# Reshaping a minibinder for prefoldin subunit 1

The target is prefoldin subunit 1 from Mesangiospermae.

Target sequence: MASSSSATGTNLDLMKKVRSHEVAIAELSNLSSSRTVYQKNGNLFFRTTSQKATASEQKQLDSAKAKLEG

Starting minibinder: SNTEYAVRVIADYDEKKGIGILIFIIFRDGEPAKRKVFEIPVEKEVDLGEDYRAFIKLVIDDEKEIEKMFEEIKNIHENFHRIIRNQ

Here is the predicted structure of the unmutated complex.
């Protein structure tokens, strides 16, 4: 993280997003894939499954990683 | 002074026991620092204010930042409790 000093503001933000999604996926992996969970989006919670929540987190993780590589 | 704090939540509902479960993870500068599980009975309002503040203070010393995160966690708690109560 601190090893890159140029263009680091945007990259630092993306790296934080990647890490946050990784942690969320790890937490969801502790649950059975069909377990009901509530995923927060803004001020609202949406009922879903651990599997679907994990897929959503993974998609966002992949998007953030793609921006780091572009 | 320029430390950045954030919180993520994973919410679960044990319908059989009537208990909402909130897993909060506090991040410091993008890294997970502390994690704690809180249980919320669906049938009544509970005041976890002291417990939430104690949890936040494990990571944050700045009172302004503590209060900011406390308001966020309290809002999450209230919104989640409302949702599971309406199940």
């Amino acid at each position: 993280m601190a090893s890159s000093s140029s263009a680091t503001g945007t990259n630092l933000d993306l790296m934080k997003k990647v890490r946050s999604h990784e942690v969320a996926i790890a937490e969801l992996s502790n649950l059975s894939s069909s377990r009901t969970v509530y995923q927060k989006n803004g001020n609202l919670f949406f009922r879903t499954t651990s599997q679907k929540a994990t897929a959503s987190e993974q998609k966002q993780l992949d998007s953030a990683k793609a921006k780091l590589e572009g | 002074s320029n430390t950045e704090y954030a919180v993520r939540v994973i919410a679960d509902y044990d319908e059989k026991k009537g208990i909402g479960i909130l897993i909060f993870i506090i991040f410091r500068d993008g890294e997970p620092a502390k994690r704690k599980v809180f249980e919320i009975p669906v049938e009544k309002e509970v005041d976890l204010g002291e417990d939430y503040r104690a949890f936040i203070k494990l990571v944050i010393d700045d009172e302004k930042e503590i209060e900011k995160m406390f308001e966020e966690i309290k809002n999450i708690h209230e919104n989640f409790h409302r949702i599971i109560r309406n199940q």

Every structure here, and every gain, loss or neutral effect, is computed rather than measured.

## The binder's first strand

The first variant is R8A/I10Y. Binder Arg8 hydrogen-bonds to target Ser20 and forms a salt bridge with target Glu57, while binder Ile10 rests against target Glu27. The pair scores far below the starting design and is dropped. No reliable binding pose emerges, so the loss of arginine's polar contacts and the added bulk of tyrosine are both suspects.

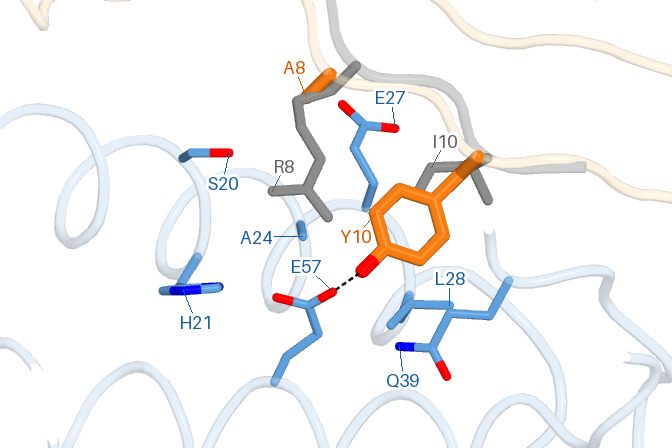
R8A/I10Y near target Ser20, Glu27 and Glu57, with old side chains in gray, new ones in orange and target residues in blue. These views use one predicted model apiece and draw its polar contacts as dashes; the text goes by what most predictions agree on, which may be fewer bonds.

R8K/Y13L changes the same arginine along with binder Tyr13, which lies against target Tyr38. Predicted affinity is essentially unchanged, and the starting design stays. Lys8 still reaches target Ser20 and Glu57 and touches Ala24, while Leu13 still meets Tyr38. Another long, positive side chain can apparently do much of arginine's job.

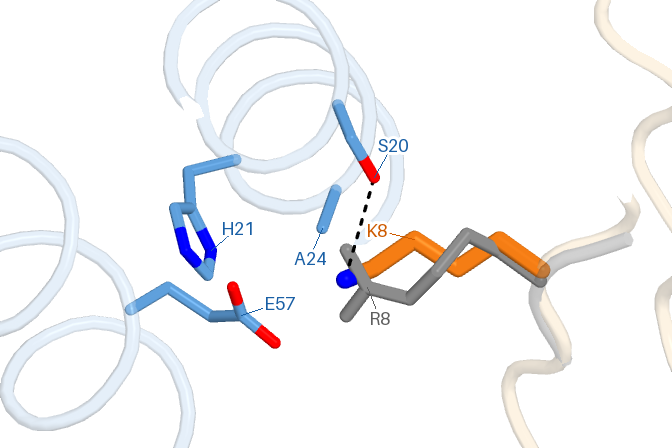
R8K beside target Ser20, Ala24 and Glu57.

R8F, on its own, puts an aromatic ring in place of the arginine that links target Ser20 and Glu57. It is expected to reduce affinity and is set aside. The binder cannot be placed with confidence, plausibly because a phenyl ring supplies neither a charge nor a hydrogen-bond donor.

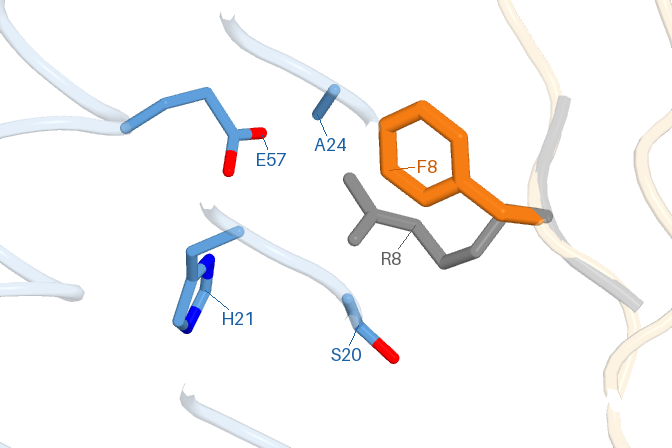
R8F with target Ser20, His21, Ala24 and Glu57.

R8F/D29K adds a charge reversal at binder Asp29, a loop residue that grazes target Lys16. The combination is computed to be strongly unfavorable relative to the start, and its pose is again uncertain. A lysine near Lys16 might add repulsion to the cost of losing Arg8.

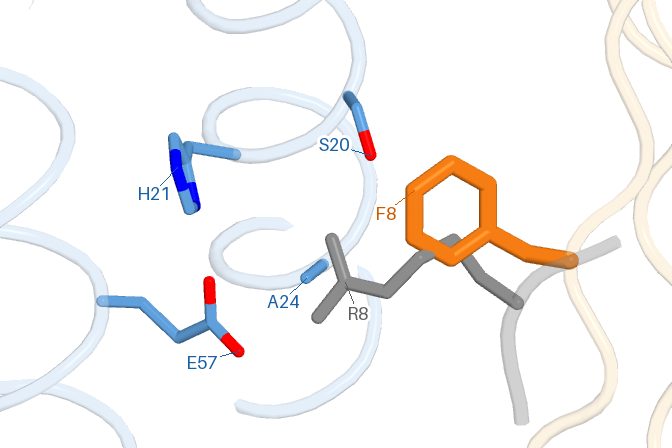
R8F, overlaid on the earlier design's pose, near target Ser20 and Glu57.

Y13L/D61E alters binder Tyr13, the neighbor of target Tyr38, and binder Asp61, a loop residue with no lasting target contact. The modelled interface improves, making this the best design so far. Leu13 only brushes target Arg35, Thr36 and Tyr38, and Glu61 finds no steady partner, so the contacts do not explain the gain.

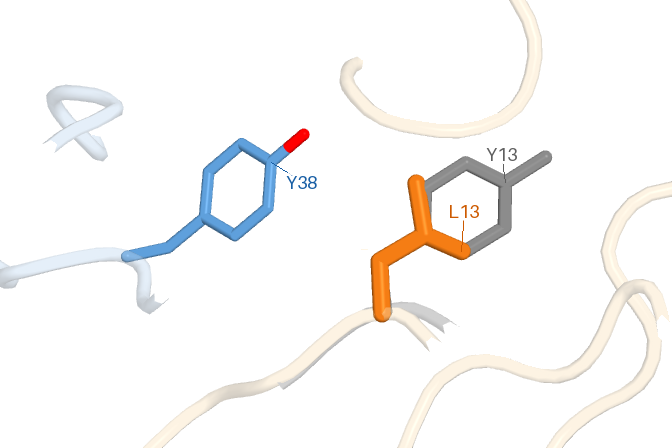
Y13L next to target Tyr38.

## Around target Tyr38, Lys40 and Phe45

V9W enlarges binder Val9, a first-strand residue nestled against target Lys40 and Phe45. This is expected to hurt badly, and valine stays. The variant has no convincing pose, which suggests that tryptophan's double ring is too large for the space.

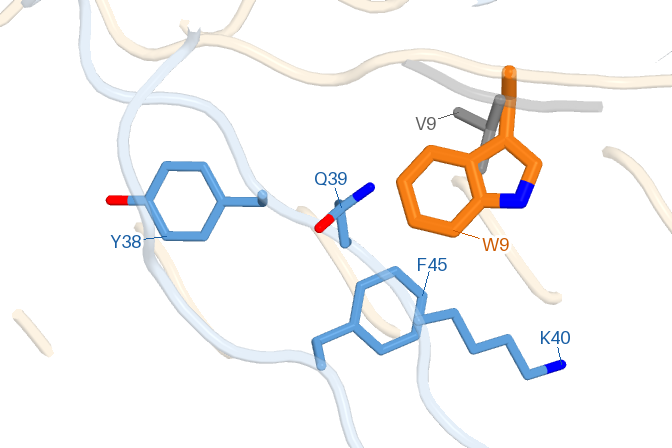
V9W among target Tyr38, Gln39, Lys40 and Phe45.

A11Y/F80I changes two binder residues that touch target Tyr38 and Phe45: Ala11, whose backbone also pairs with that of Tyr38, and Phe80 in the second helix. The variant scores far below the best design so far and is discarded. No dependable complex is predicted. Tyrosine may crowd the paired strands, or isoleucine may cover the target's rings less well.

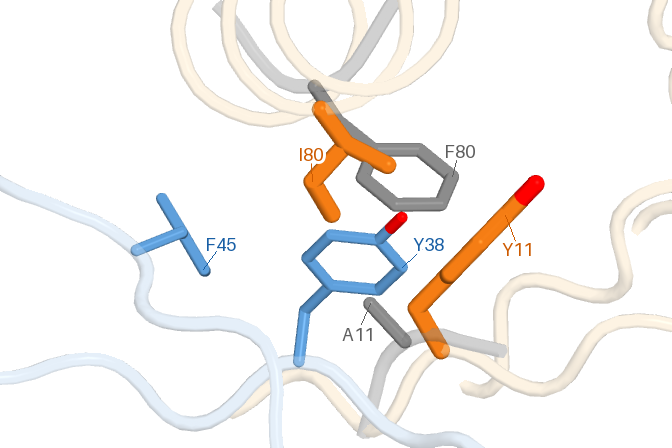
A11Y/F80I beside target Tyr38 and Phe45.

N79I/I83E lies in the binder's second helix, where Asn79 skims target Asn43 and Phe45, and Ile83 leans on target Tyr38 and Phe45. The pair is expected to enhance affinity, and both substitutions are carried forward. Ile79 now sits firmly against Asn43 and Phe45, while Glu83 retains contact with the aromatic rings. Closer packing may outweigh a lost hydrogen bond from binder Asn75 to Asn43, though neither substitution is tested alone.

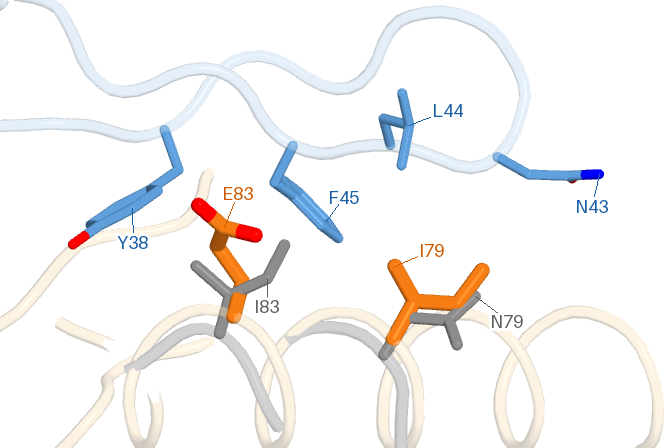
N79I/I83E with target Tyr38, Asn43 and Phe45.

Next comes I76L/Q87E. Binder Ile76, in the same helix, presses against target Lys40 and Phe45, and the binder's terminal Gln87 lightly touches target Tyr38 and Arg47. The modelled interface deteriorates, so neither change is kept. Leu76 has the same partners, but Glu87 has no stable contact, and binder Asp12 loses its packing against target Arg35. Either substitution could be responsible.

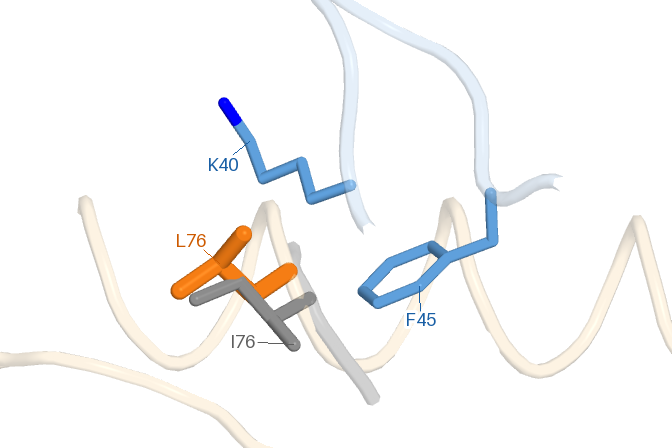
I76L near target Lys40 and Phe45.

I76D/I79M replaces binder Ile76, next to target Lys40 and Phe45, and Ile79, next to target Asn43 and Phe45. The result is computed to be neutral and is not adopted. Asp76 keeps its neighbors and adds a salt bridge to Lys40, while Met79 holds Phe45 but leaves Asn43. Gains and losses may cancel.

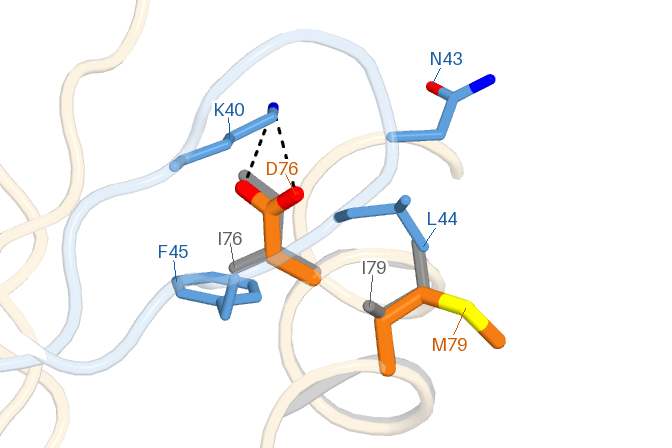
I76D/I79M alongside target Lys40, Asn43 and Phe45.

## Facing target Arg35 and Arg19

D12E lengthens binder Asp12, a first-strand residue that lies against target Arg35 and forms a salt bridge with it. The substitution is computed to be favorable and joins the best design so far. Glu12 keeps the bridge and reaches target Leu31. Nearby, binder Leu13 gains a backbone hydrogen bond with target Thr36, and binder Asp14 meets target Arg35, so the benefit may come from a better-seated strand.

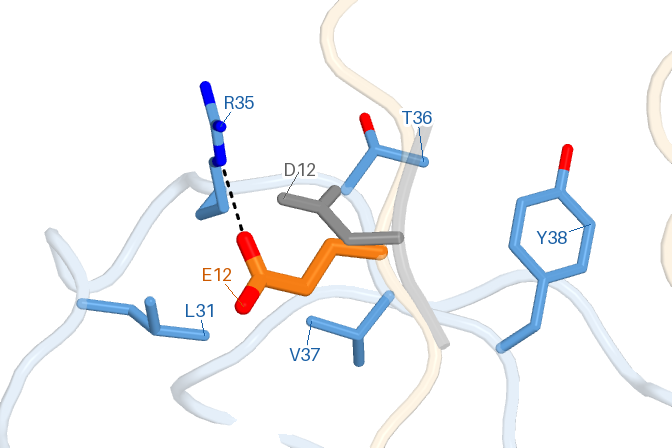
D12E with target Leu31, Arg35 and Thr36.

E31V removes the charge from binder Glu31, which forms a salt bridge from the third strand to target Arg19. The variant scores about level with the best design so far and is not retained. Val31 makes no persistent contact, implying that the bridge contributes little, as is common for ion pairs exposed to water.

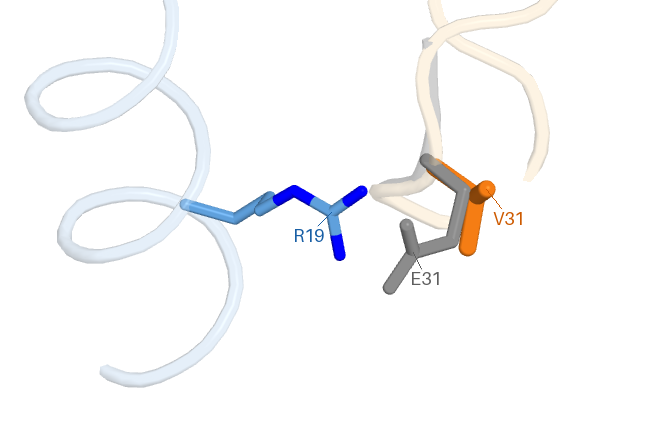
E31V near target Arg19.

E31K reverses the charge of that same partner of target Arg19. Affinity is expected to stay much the same, and Glu31 remains. Lys31 does not engage the target, and binder Val9 loses touch with target Phe45. The flexible lysine can probably turn away from the like charge.

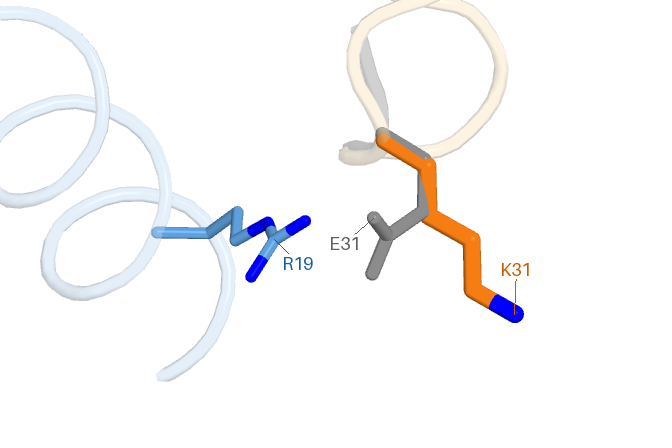
E31K near target Arg19.

E12A/I79E changes binder Glu12, which touches target Leu31 and pairs with target Arg35, and binder Ile79, which meets target Asn43 and Phe45. This variant scores above the best design so far and replaces it. Ala12 gives up the salt bridge and tucks against target Arg35 and Val37, while Glu79 keeps Phe45. Hydrogen bonds appear from the binder's Leu13 backbone to target Arg35 and from binder Glu15 to target Thr36. Closer strand pairing could explain the gain, but the credit cannot be divided between the substitutions.

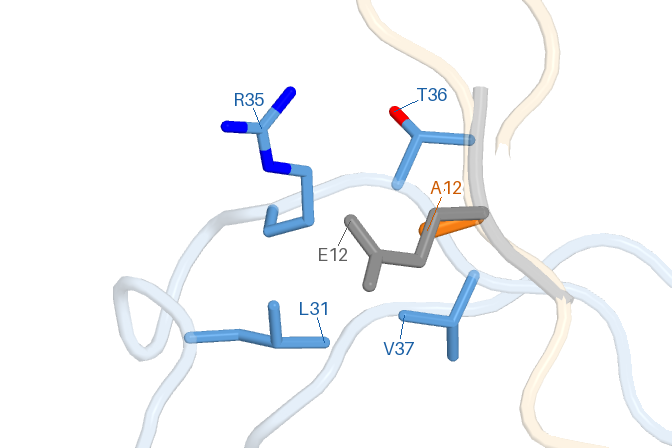
E12A among target Leu31, Arg35, Thr36 and Val37.

## The paired strands and the adjoining target helix

L13K places a charge at binder Leu13, which contacts target Thr36 and Tyr38 and bonds through its backbone to target Arg35 and Thr36. The computed effect is neutral, and leucine stays. Lys13 preserves the Thr36 backbone pairing and the Tyr38 contact, although binder Ala12 loses its packing. Lysine's long hydrocarbon stem may stand in for leucine.

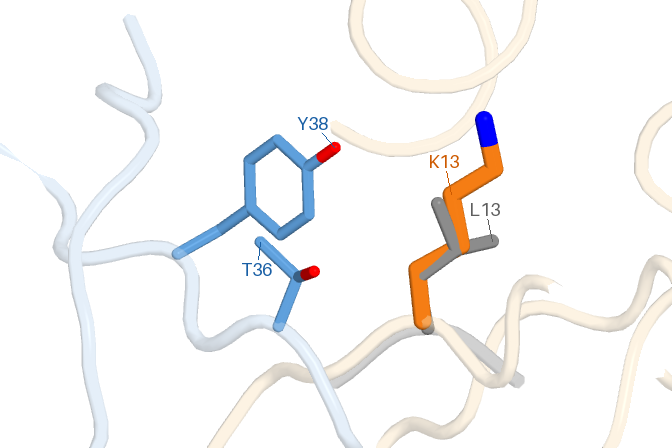
L13K beside target Thr36 and Tyr38.

A12G/L13Y removes the methyl group that binder Ala12 sets against target Arg35 and Val37, and restores tyrosine where Leu13 meets target Thr36 and Tyr38. The pair is expected to hurt and is left behind. Gly12 makes only glancing contact, and Tyr13 keeps the backbone bonds but loses Tyr38. Glycine's flexibility may loosen the strand, though tyrosine could share the blame.

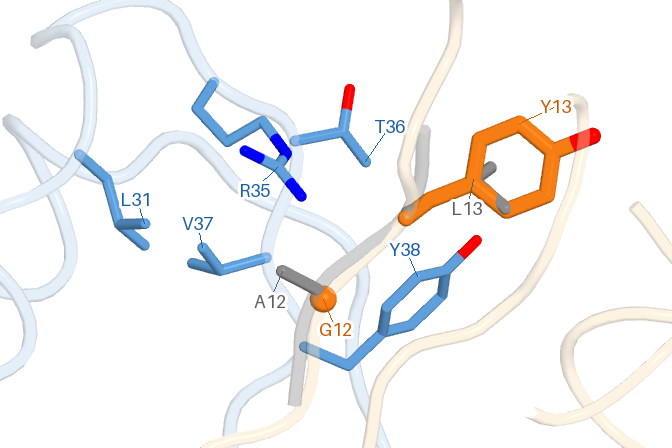
A12G/L13Y along target Arg35, Thr36, Val37 and Tyr38.

D29Q/F80Y neutralizes binder Asp29, at the fringe of target Lys16, and adds a hydroxyl to binder Phe80, which rests on target Tyr38 and Phe45. The modelled interface is about as good as before, and the pair is not taken up. Both new residues keep the old contacts, so position 80 appears to accept either aromatic ring.

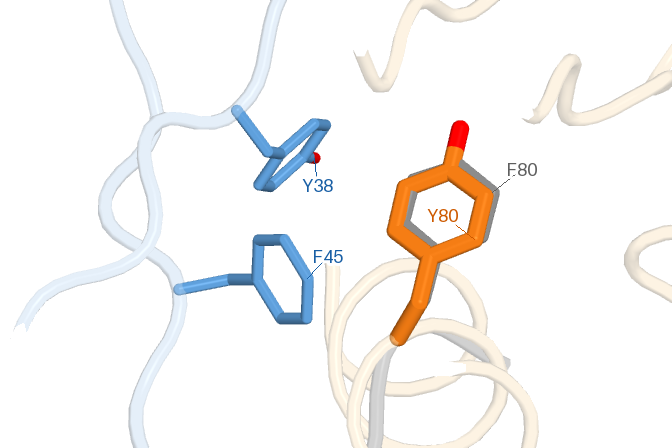
F80Y with target Tyr38 and Phe45.

I10Y now appears alone, replacing a binder isoleucine that fits against Ala24, Glu27 and Leu28 on the target helix. It is expected to reduce affinity sharply and is rejected. Tyr10 loses Leu28, and binder Arg8 loses both its salt bridge to target Glu57 and its hydrogen bond to the target's Ser20 backbone. The large ring probably pushes the strand out of position, which may also have affected R8A/I10Y.

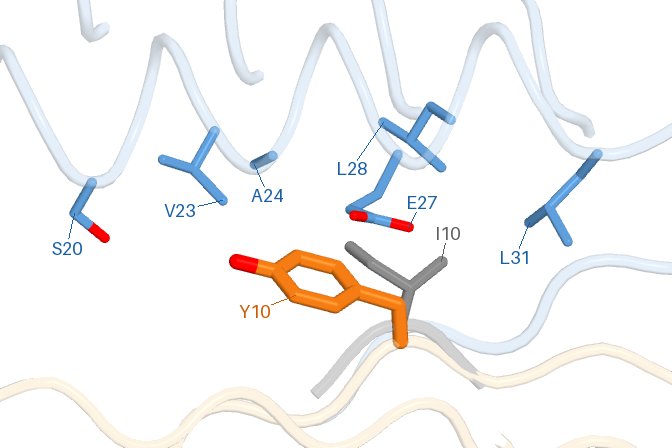
I10Y near target Ser20, Ala24, Glu27 and Leu28.

I10V/I76M trims that same isoleucine and swaps binder Ile76, beside target Lys40 and Phe45, for methionine. The variant scores on a par with the best design so far, which stays in place. Val10 keeps target Glu27 and Leu28 but not Ala24, and Met76 retains its neighbors. Position 10 seems to tolerate modest shrinkage much better than added bulk.

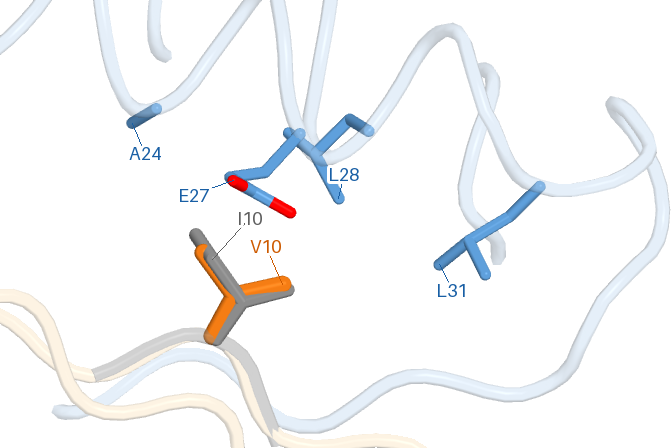
I10V near target Ala24, Glu27 and Leu28.

## What this target wants from a binder

The best design overall comes from the E12A/I79E variant. It carries D12A/Y13L/D61E/N79E/I83E relative to the start, scores far above it and has a confidently predicted interface.

Final sequence: SNTEYAVRVIAALDEKKGIGILIFIIFRDGEPAKRKVFEIPVEKEVDLGEDYRAFIKLVIEDEKEIEKMFEEIKNIHEEFHREIRNQ

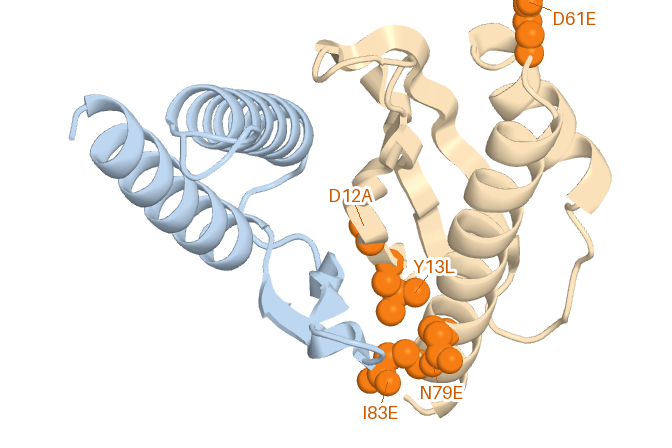
The whole final complex, with the target in pale blue, the binder in pale orange and side chains that differ from the start as orange spheres.

The predictions favor a binder strand that pairs its backbone with target Thr36 and Tyr38, through binder positions 13 and 11. Compact side chains suit this strand: valine at 9, isoleucine or valine at 10, and alanine at 11 and 12. Leucine or lysine serves at 13. Position 8 calls for a long, positive side chain that reaches target Ser20 and Glu57.

They also favor a helix covering target Tyr38 and Phe45, with an aromatic ring at binder position 80 and isoleucine, among other options, at 76. Glutamates at 79 and 83 are compatible with this patch, presumably packing through their carbon stems. Some salt bridges look dispensable: the one to target Arg19 makes little computed difference, and the best design does without the one from binder position 12 to target Arg35.

The clearest things to avoid are large aromatic residues at binder positions 8, 9 and 10. Tyrosine at 11, glycine at 12, leucine at 76, isoleucine at 80 and glutamate at 87 also deserve caution, although each is computed to be unfavorable only as part of a pair.